The target is a DUF4259 domain-containing protein from Bacillota, or possibly one domain of it. Its site spans helices and loops where many acidic side chains mingle with hydrophobic ones.

Target sequence: MGAWGIKALERDEGLDVLDILKNEYVPEHPVMDLGEMIELMKEEVMLGADFSQIDFLFDNTAMALAELYFQWKDNGKLDYDYEEAIWDKVTGFTASKEALAFLLRQLTDIKNEVPDEDGIREIVDLWKNEDSGEIAPVWSEHLDWLIKRLISEQEA

Starting minibinder: GVLERPKFVKKELKFLLEFMDKRTKIMERLAKSNPKRRERYERMIERYAAREERMRALLEELREEIRELEERQ

Predicted starting complex, target first:
Amino acid sequence: MGAWGIKALERDEGLDVLDILKNEYVPEHPVMDLGEMIELMKEEVMLGADFSQIDFLFDNTAMALAELYFQWKDNGKLDYDYEEAIWDKVTGFTASKEALAFLLRQLTDIKNEVPDEDGIREIVDLWKNEDSGEIAPVWSEHLDWLIKRLISEQEA
Amino acid sequence: GVLERPKFVKKELKFLLEFMDKRTKIMERLAKSNPKRRERYERMIERYAAREERMRALLEELREEIRELEERQ
């Protein structure tokens, strides 16, 4: 059950991202490309067409893609592994500056709580304590880490 | 306190149930308008239904837990 994890990939919605990649992308792309994956997620309605389309799912997908990329960068492999040998076939993972900028923009919008039509950012609101209004620190620190990593990677 | 975590989880479950209902309606519409991807959208609908069933069961268990904790407070 992934709905309670701090990481976007630990939620059911993150597992859906992995399922789409496993079935629709990885078999024909042993070198993964972040830009191609972003476009696939837009086609699958897992990401919005642009940043003005704000939705919990789109934000979780953006975080999930960042998590996936940095797992590769840190470990040289993808290890979602108790089920699937397909991730062992991934031999590379590339990202253009444009793809990194897309994720950085969306995650920065999450951090800044850029509001939807109802005046909220649903993924942030989900992690707020109802009484204090405080965002759960373990989650916000994870978001900050992803943003920091994206900035560093884009500057490399 | 002892009620903070269960109440946080309850909020999350309620949000996710509403989210999956909305998403199911979107997938149903897409299945009708995009026949080449209909089977994929129908599988997503089935997954959402299964998740909703599990989350409703968890929500019911959690409501009982909160009631019991409140009686002890």

All structures and binding outcomes here are computed, not measured. Each round makes substitutions in the parent, the best binder so far.

## Round 1: R51W and M55R

Problem: In the binder's second helix, R51 forms salt bridges with target D12 and D16, while M55 grazes D12. Does R51W with M55R improve or worsen predicted binding?

Solution: It worsens it greatly, and no reliable pose emerges. Losing the salt bridges may matter, but the two substitutions cannot be separated here.

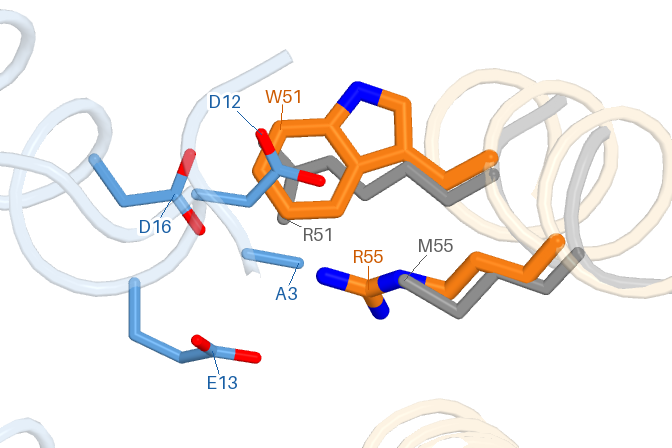
R51W and M55R overlaid on the parent's pose near target D12 and D16, with old side chains gray, new ones orange and target residues blue. Throughout, dashed lines are the polar contacts of just the one model drawn; the text follows the consensus of the predictions, so the two can differ.

## Round 2: L16Y

Problem: L16, in the binder's first helix, rests against target F56. Is predicted complex formation favoured or disfavoured by L16Y?

Solution: Strongly disfavoured, with no dependable pose. Tyrosine's polar hydroxyl may suit this spot poorly.

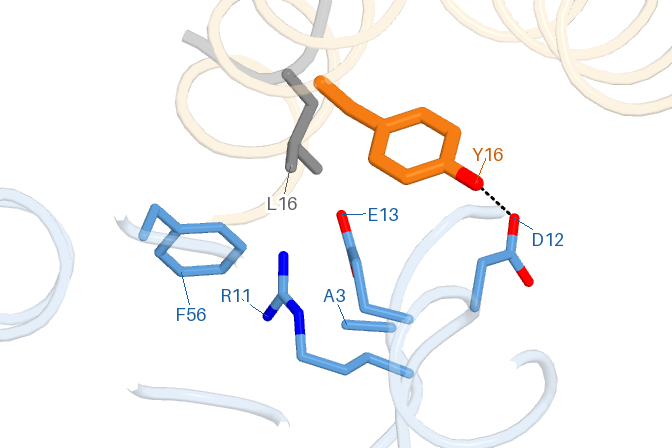
L16Y near target R11, E13 and F56.

## Round 3: E12D

Problem: First-helix E12 pairs with target R11 and touches L126. Is modelled binding better after E12D, or not?

Solution: It is far worse, and the binder's placement becomes uncertain. Aspartate keeps the charge but is one carbon shorter, perhaps too short to reach these partners.

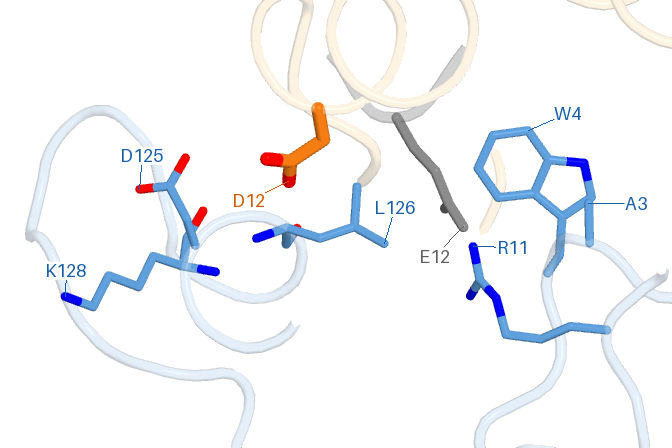
E12D overlaid on the parent's pose near target R11 and L126.

## Round 4: F8D

Problem: First-helix F8 lies against target W127. Is the binder with F8D predicted to bind more weakly or more strongly?

Solution: Much more weakly, with no convincing pose. A small, charged group probably cannot replace a ring that covers tryptophan.

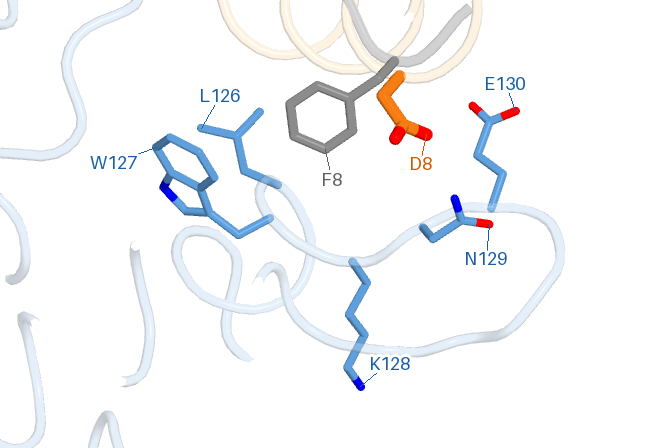
F8D overlaid on the parent's pose near target L126 and W127.

## Round 5: E4P and M44Q

Problem: First-helix E4 hydrogen-bonds to target N129, and second-helix M44 brushes target D16. In what direction, if any, would E4P with M44Q move predicted binding?

Solution: Sharply downward, leaving the pose unresolved. Proline can disturb a helix and glutamine is more polar than methionine, so either could be responsible.

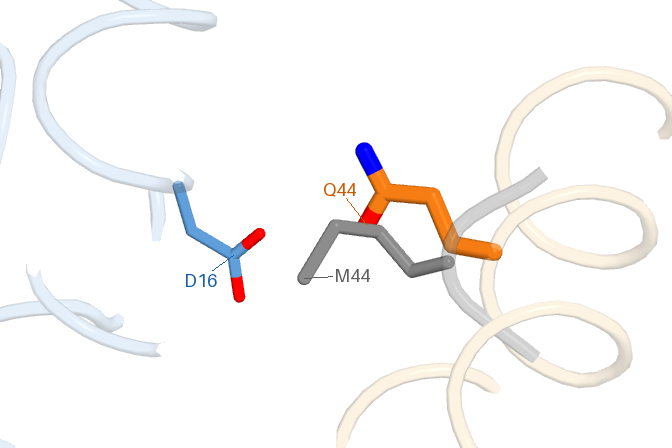
M44Q overlaid on the parent's pose near target D16.

## Round 6: K11I

Problem: First-helix K11 hydrogen-bonds to the backbone of target D125 and K128 and touches L126 and E130. Does K11I improve or worsen computed binding?

Solution: It worsens it severely, and no trustworthy pose remains. Isoleucine lacks the reach and the amino group that those bonds likely require.

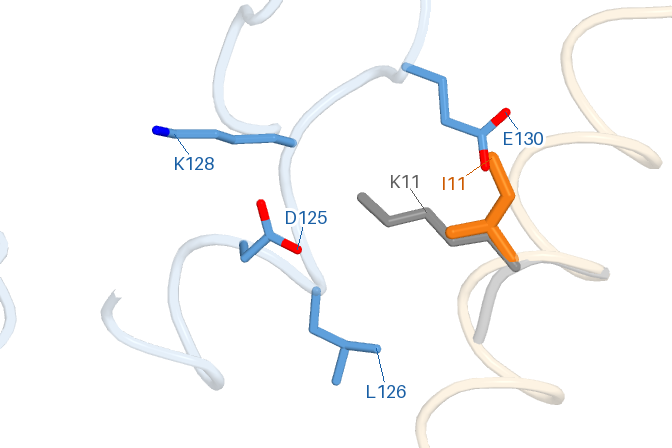
K11I overlaid on the parent's pose near target D125, L126 and K128.

## Round 7: F19N

Problem: First-helix F19 contacts target E13, F56 and L57. Does the model favour or disfavour complex formation with F19N?

Solution: It heavily disfavours it and finds no firm pose. Asparagine may give up the ring's packing without gaining anything in return. The starting design is still the parent.

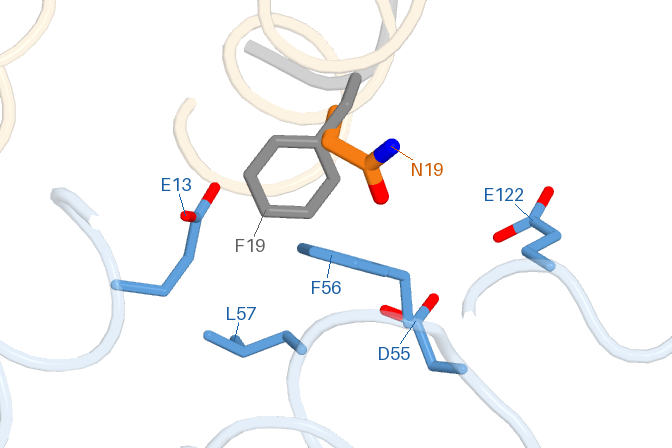
F19N near target E13, F56 and L57.

## Round 8: K22R and M27L

Problem: Neither K22 nor M27, both in the binder's first helix, touches the target consistently. Is predicted binding better after K22R with M27L, or not?

Solution: Far better, and both substitutions enter the parent. R22 forms salt bridges with target D55 and E122, while L27 has no lasting contact. Arginine's broad charged tip offers a plausible explanation, though neither change is tested alone.

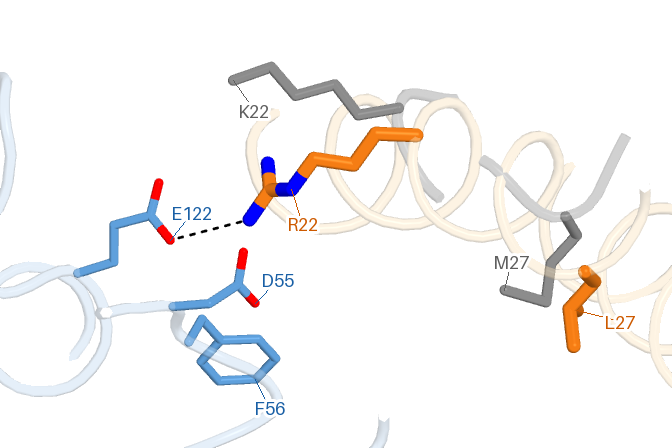
K22R and M27L, with target D55, F56 and E122.

## Round 9: L16Y

Problem: In this parent, L16 touches target W4 and F56. Is expected binding weaker or stronger with L16Y?

Solution: Much weaker. Y16 hydrogen-bonds to target R11 and meets E13 and F56, but binder K11 loses contact with target L126. Accommodating the hydroxyl may disturb neighbouring packing.

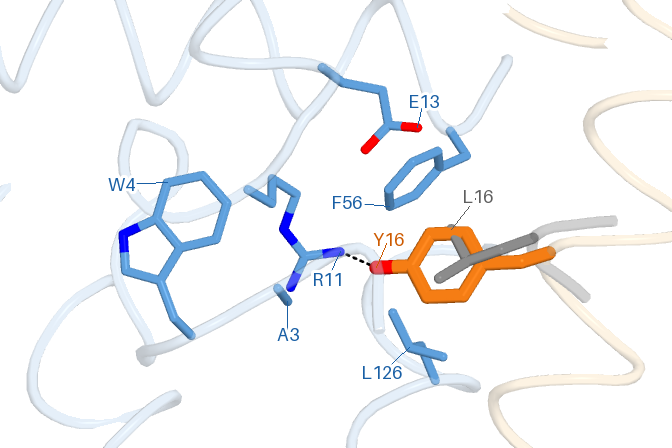
L16Y near target W4, R11, E13 and F56.

## Round 10: F15Y

Problem: First-helix F15 sits against target F56, E122 and L126. Which way, if any, would F15Y move predicted binding?

Solution: Steeply downward. Y15 gains a hydrogen bond to target D125 but leaves L126, and the pose shifts, bringing binder E12 close to target E13. Lost packing and charge repulsion may outweigh the new bond.

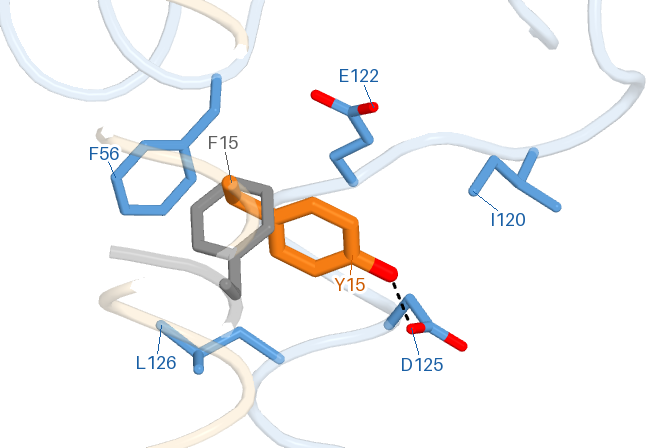
F15Y near target F56, E122, D125 and L126.

## Round 11: E4D and F19I

Problem: Binder E4 now only skims target N129, while F19 contacts E13, F56 and L57. Does E4D with F19I improve or worsen modelled binding?

Solution: It worsens it considerably. D4 has no stable partner, and I19 keeps only target F56. Packing lost without a compensating polar bond could explain this, but E4D may contribute.

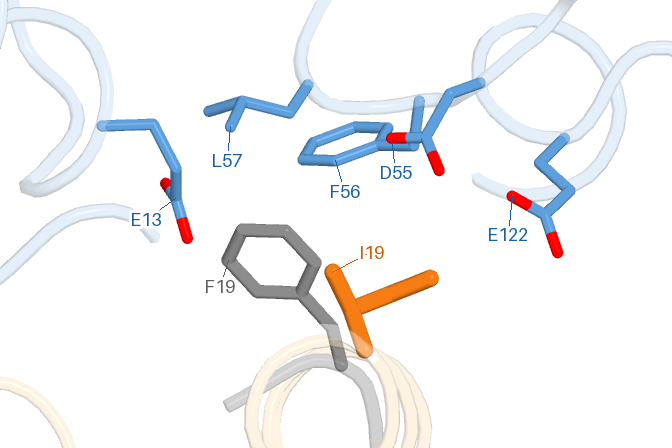
F19I near target E13, F56 and L57.

## Round 12: R5F and R51E

Problem: First-helix R5 hydrogen-bonds to the backbone of target M1, and R51 pairs with target D12 and D16. Is predicted complex formation favoured or disfavoured by R5F with R51E?

Solution: Strongly disfavoured, without a reliable pose. Glutamate would likely repel both aspartates, although R5F also removes a hydrogen-bond donor.

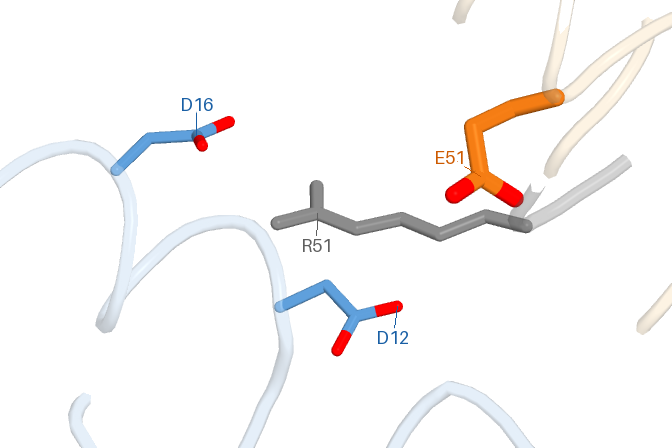
R51E near target D12 and D16.

## Round 13: F19S

Problem: The parent's F19 still covers target E13, F56 and L57. Is computed binding better after F19S, or not?

Solution: Better, yes, and F19S is carried forward. The pose shifts, and S19 hydrogen-bonds to target D55 and the L57 backbone. Binder F8 gains contacts with target R11 and L126, and binder K11 pairs with target D125 while losing K128 and E130. Serine may be small enough to permit a fit that asparagine and isoleucine miss, though those were tried in different backgrounds.

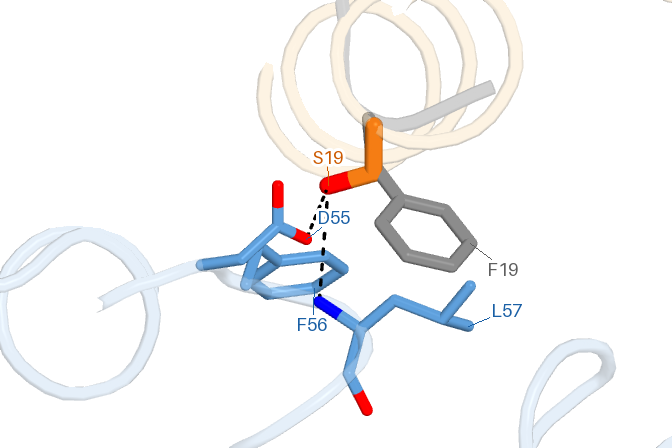
F19S near target D55, F56 and L57, with the old binder laid onto the new pose.

## Round 14: L16F

Problem: Binder L16 now leans on target E13. Is predicted binding weaker or stronger with L16F?

Solution: Neither, so the parent keeps leucine. F16 reaches target E13, F56 and L57, but binder R37 loses its salt bridges to target E43 and E44 as others form. The tolerated ring suggests that tyrosine's hydroxyl was the earlier difficulty, although the pose has since changed.

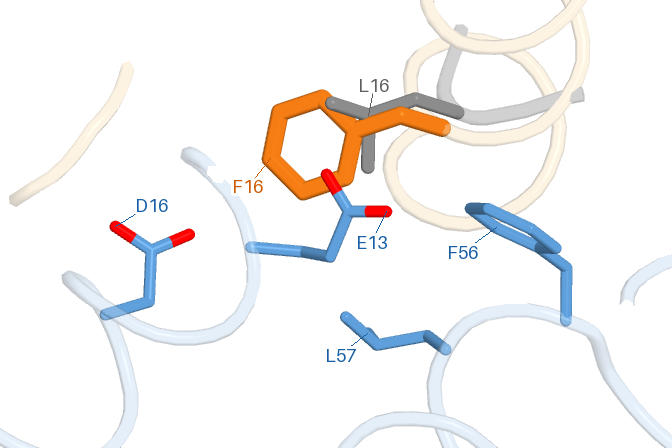
L16F near target E13, F56 and L57.

## Round 15: E4Q

Problem: Binder E4 no longer has a consistent partner. In what direction, if any, would E4Q move expected binding?

Solution: It stays about level, and the parent is unchanged. Q4 also makes no lasting contact, so charge here probably matters little.

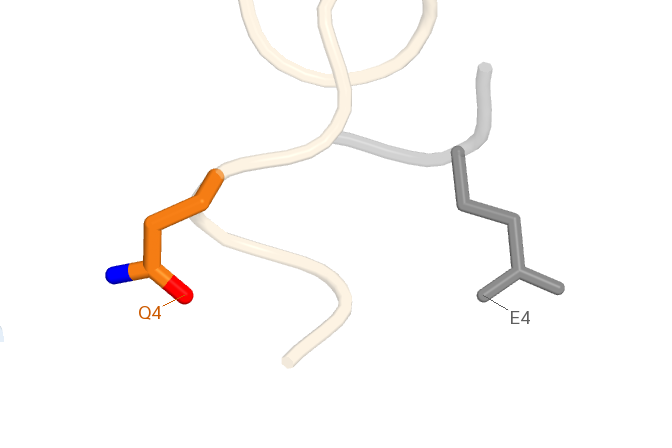
E4Q, with the old binder laid onto the new pose and no target residue close enough to draw.

## Round 16: M55R

Problem: Second-helix M55 has no regular contact with the target in this parent. Does M55R improve or worsen predicted binding?

Solution: It improves it, and M55R is kept. R55 forms salt bridges with target D12 and D16 and hydrogen-bonds to the D12 backbone, although binder R22 loses target E122. Extra positive charge likely suits this acidic patch. That points to R51W as the liability in round 1, though the parent differed.

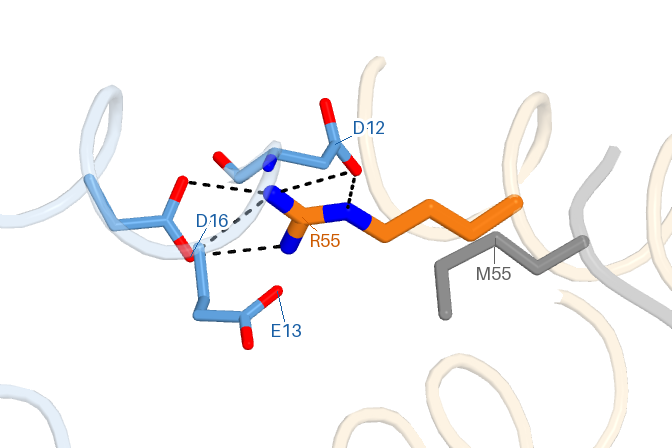
M55R near target D12, E13 and D16.

## What the target wants

The best design carries F19S, K22R, M27L and M55R. It is predicted to bind far better than the start, with a confidently modelled interface.

Final sequence: GVLERPKFVKKELKFLLESMDRRTKILERLAKSNPKRRERYERMIERYAAREERRRALLEELREEIRELEERQ

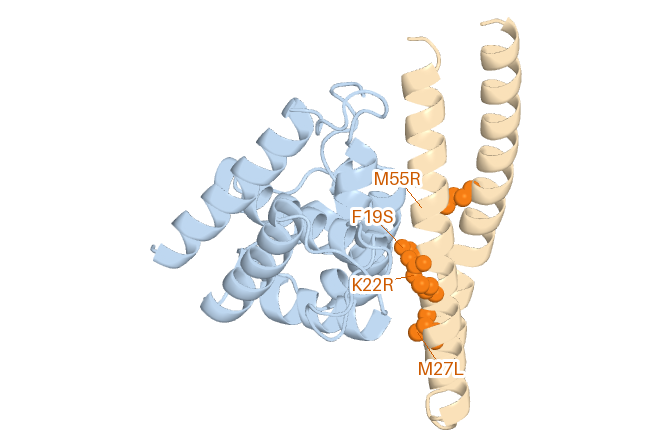
The final complex, with the target pale blue, the binder pale orange and side chains that differ from the start as orange spheres.

Along the binder's first helix, the predictions favour hydrophobic packing: F8 against target L126 and W127, F15 against F56 and L126, and leucine or phenylalanine at 16 beside F56. Long charged side chains accompany these, with binder K11 reaching target D125 and binder E12 reaching target R11. Near target D55, they favour a small serine at 19 and R22, the latter introduced together with L27.

Along the second helix, they favour arginines facing acids: R51 at target D16 and D19, and R55 at target D12 and D16. Binder R40 and R47, never substituted, add salt bridges to target E43, E24 and E44.

The predictions argue against tyrosine at binder positions 15 and 16, aspartate at 8 or 12, isoleucine at 11 and asparagine at 19. Replacing R51, placing isoleucine at 19 and introducing E4P or M44Q also look risky, but each was tested only alongside another substitution.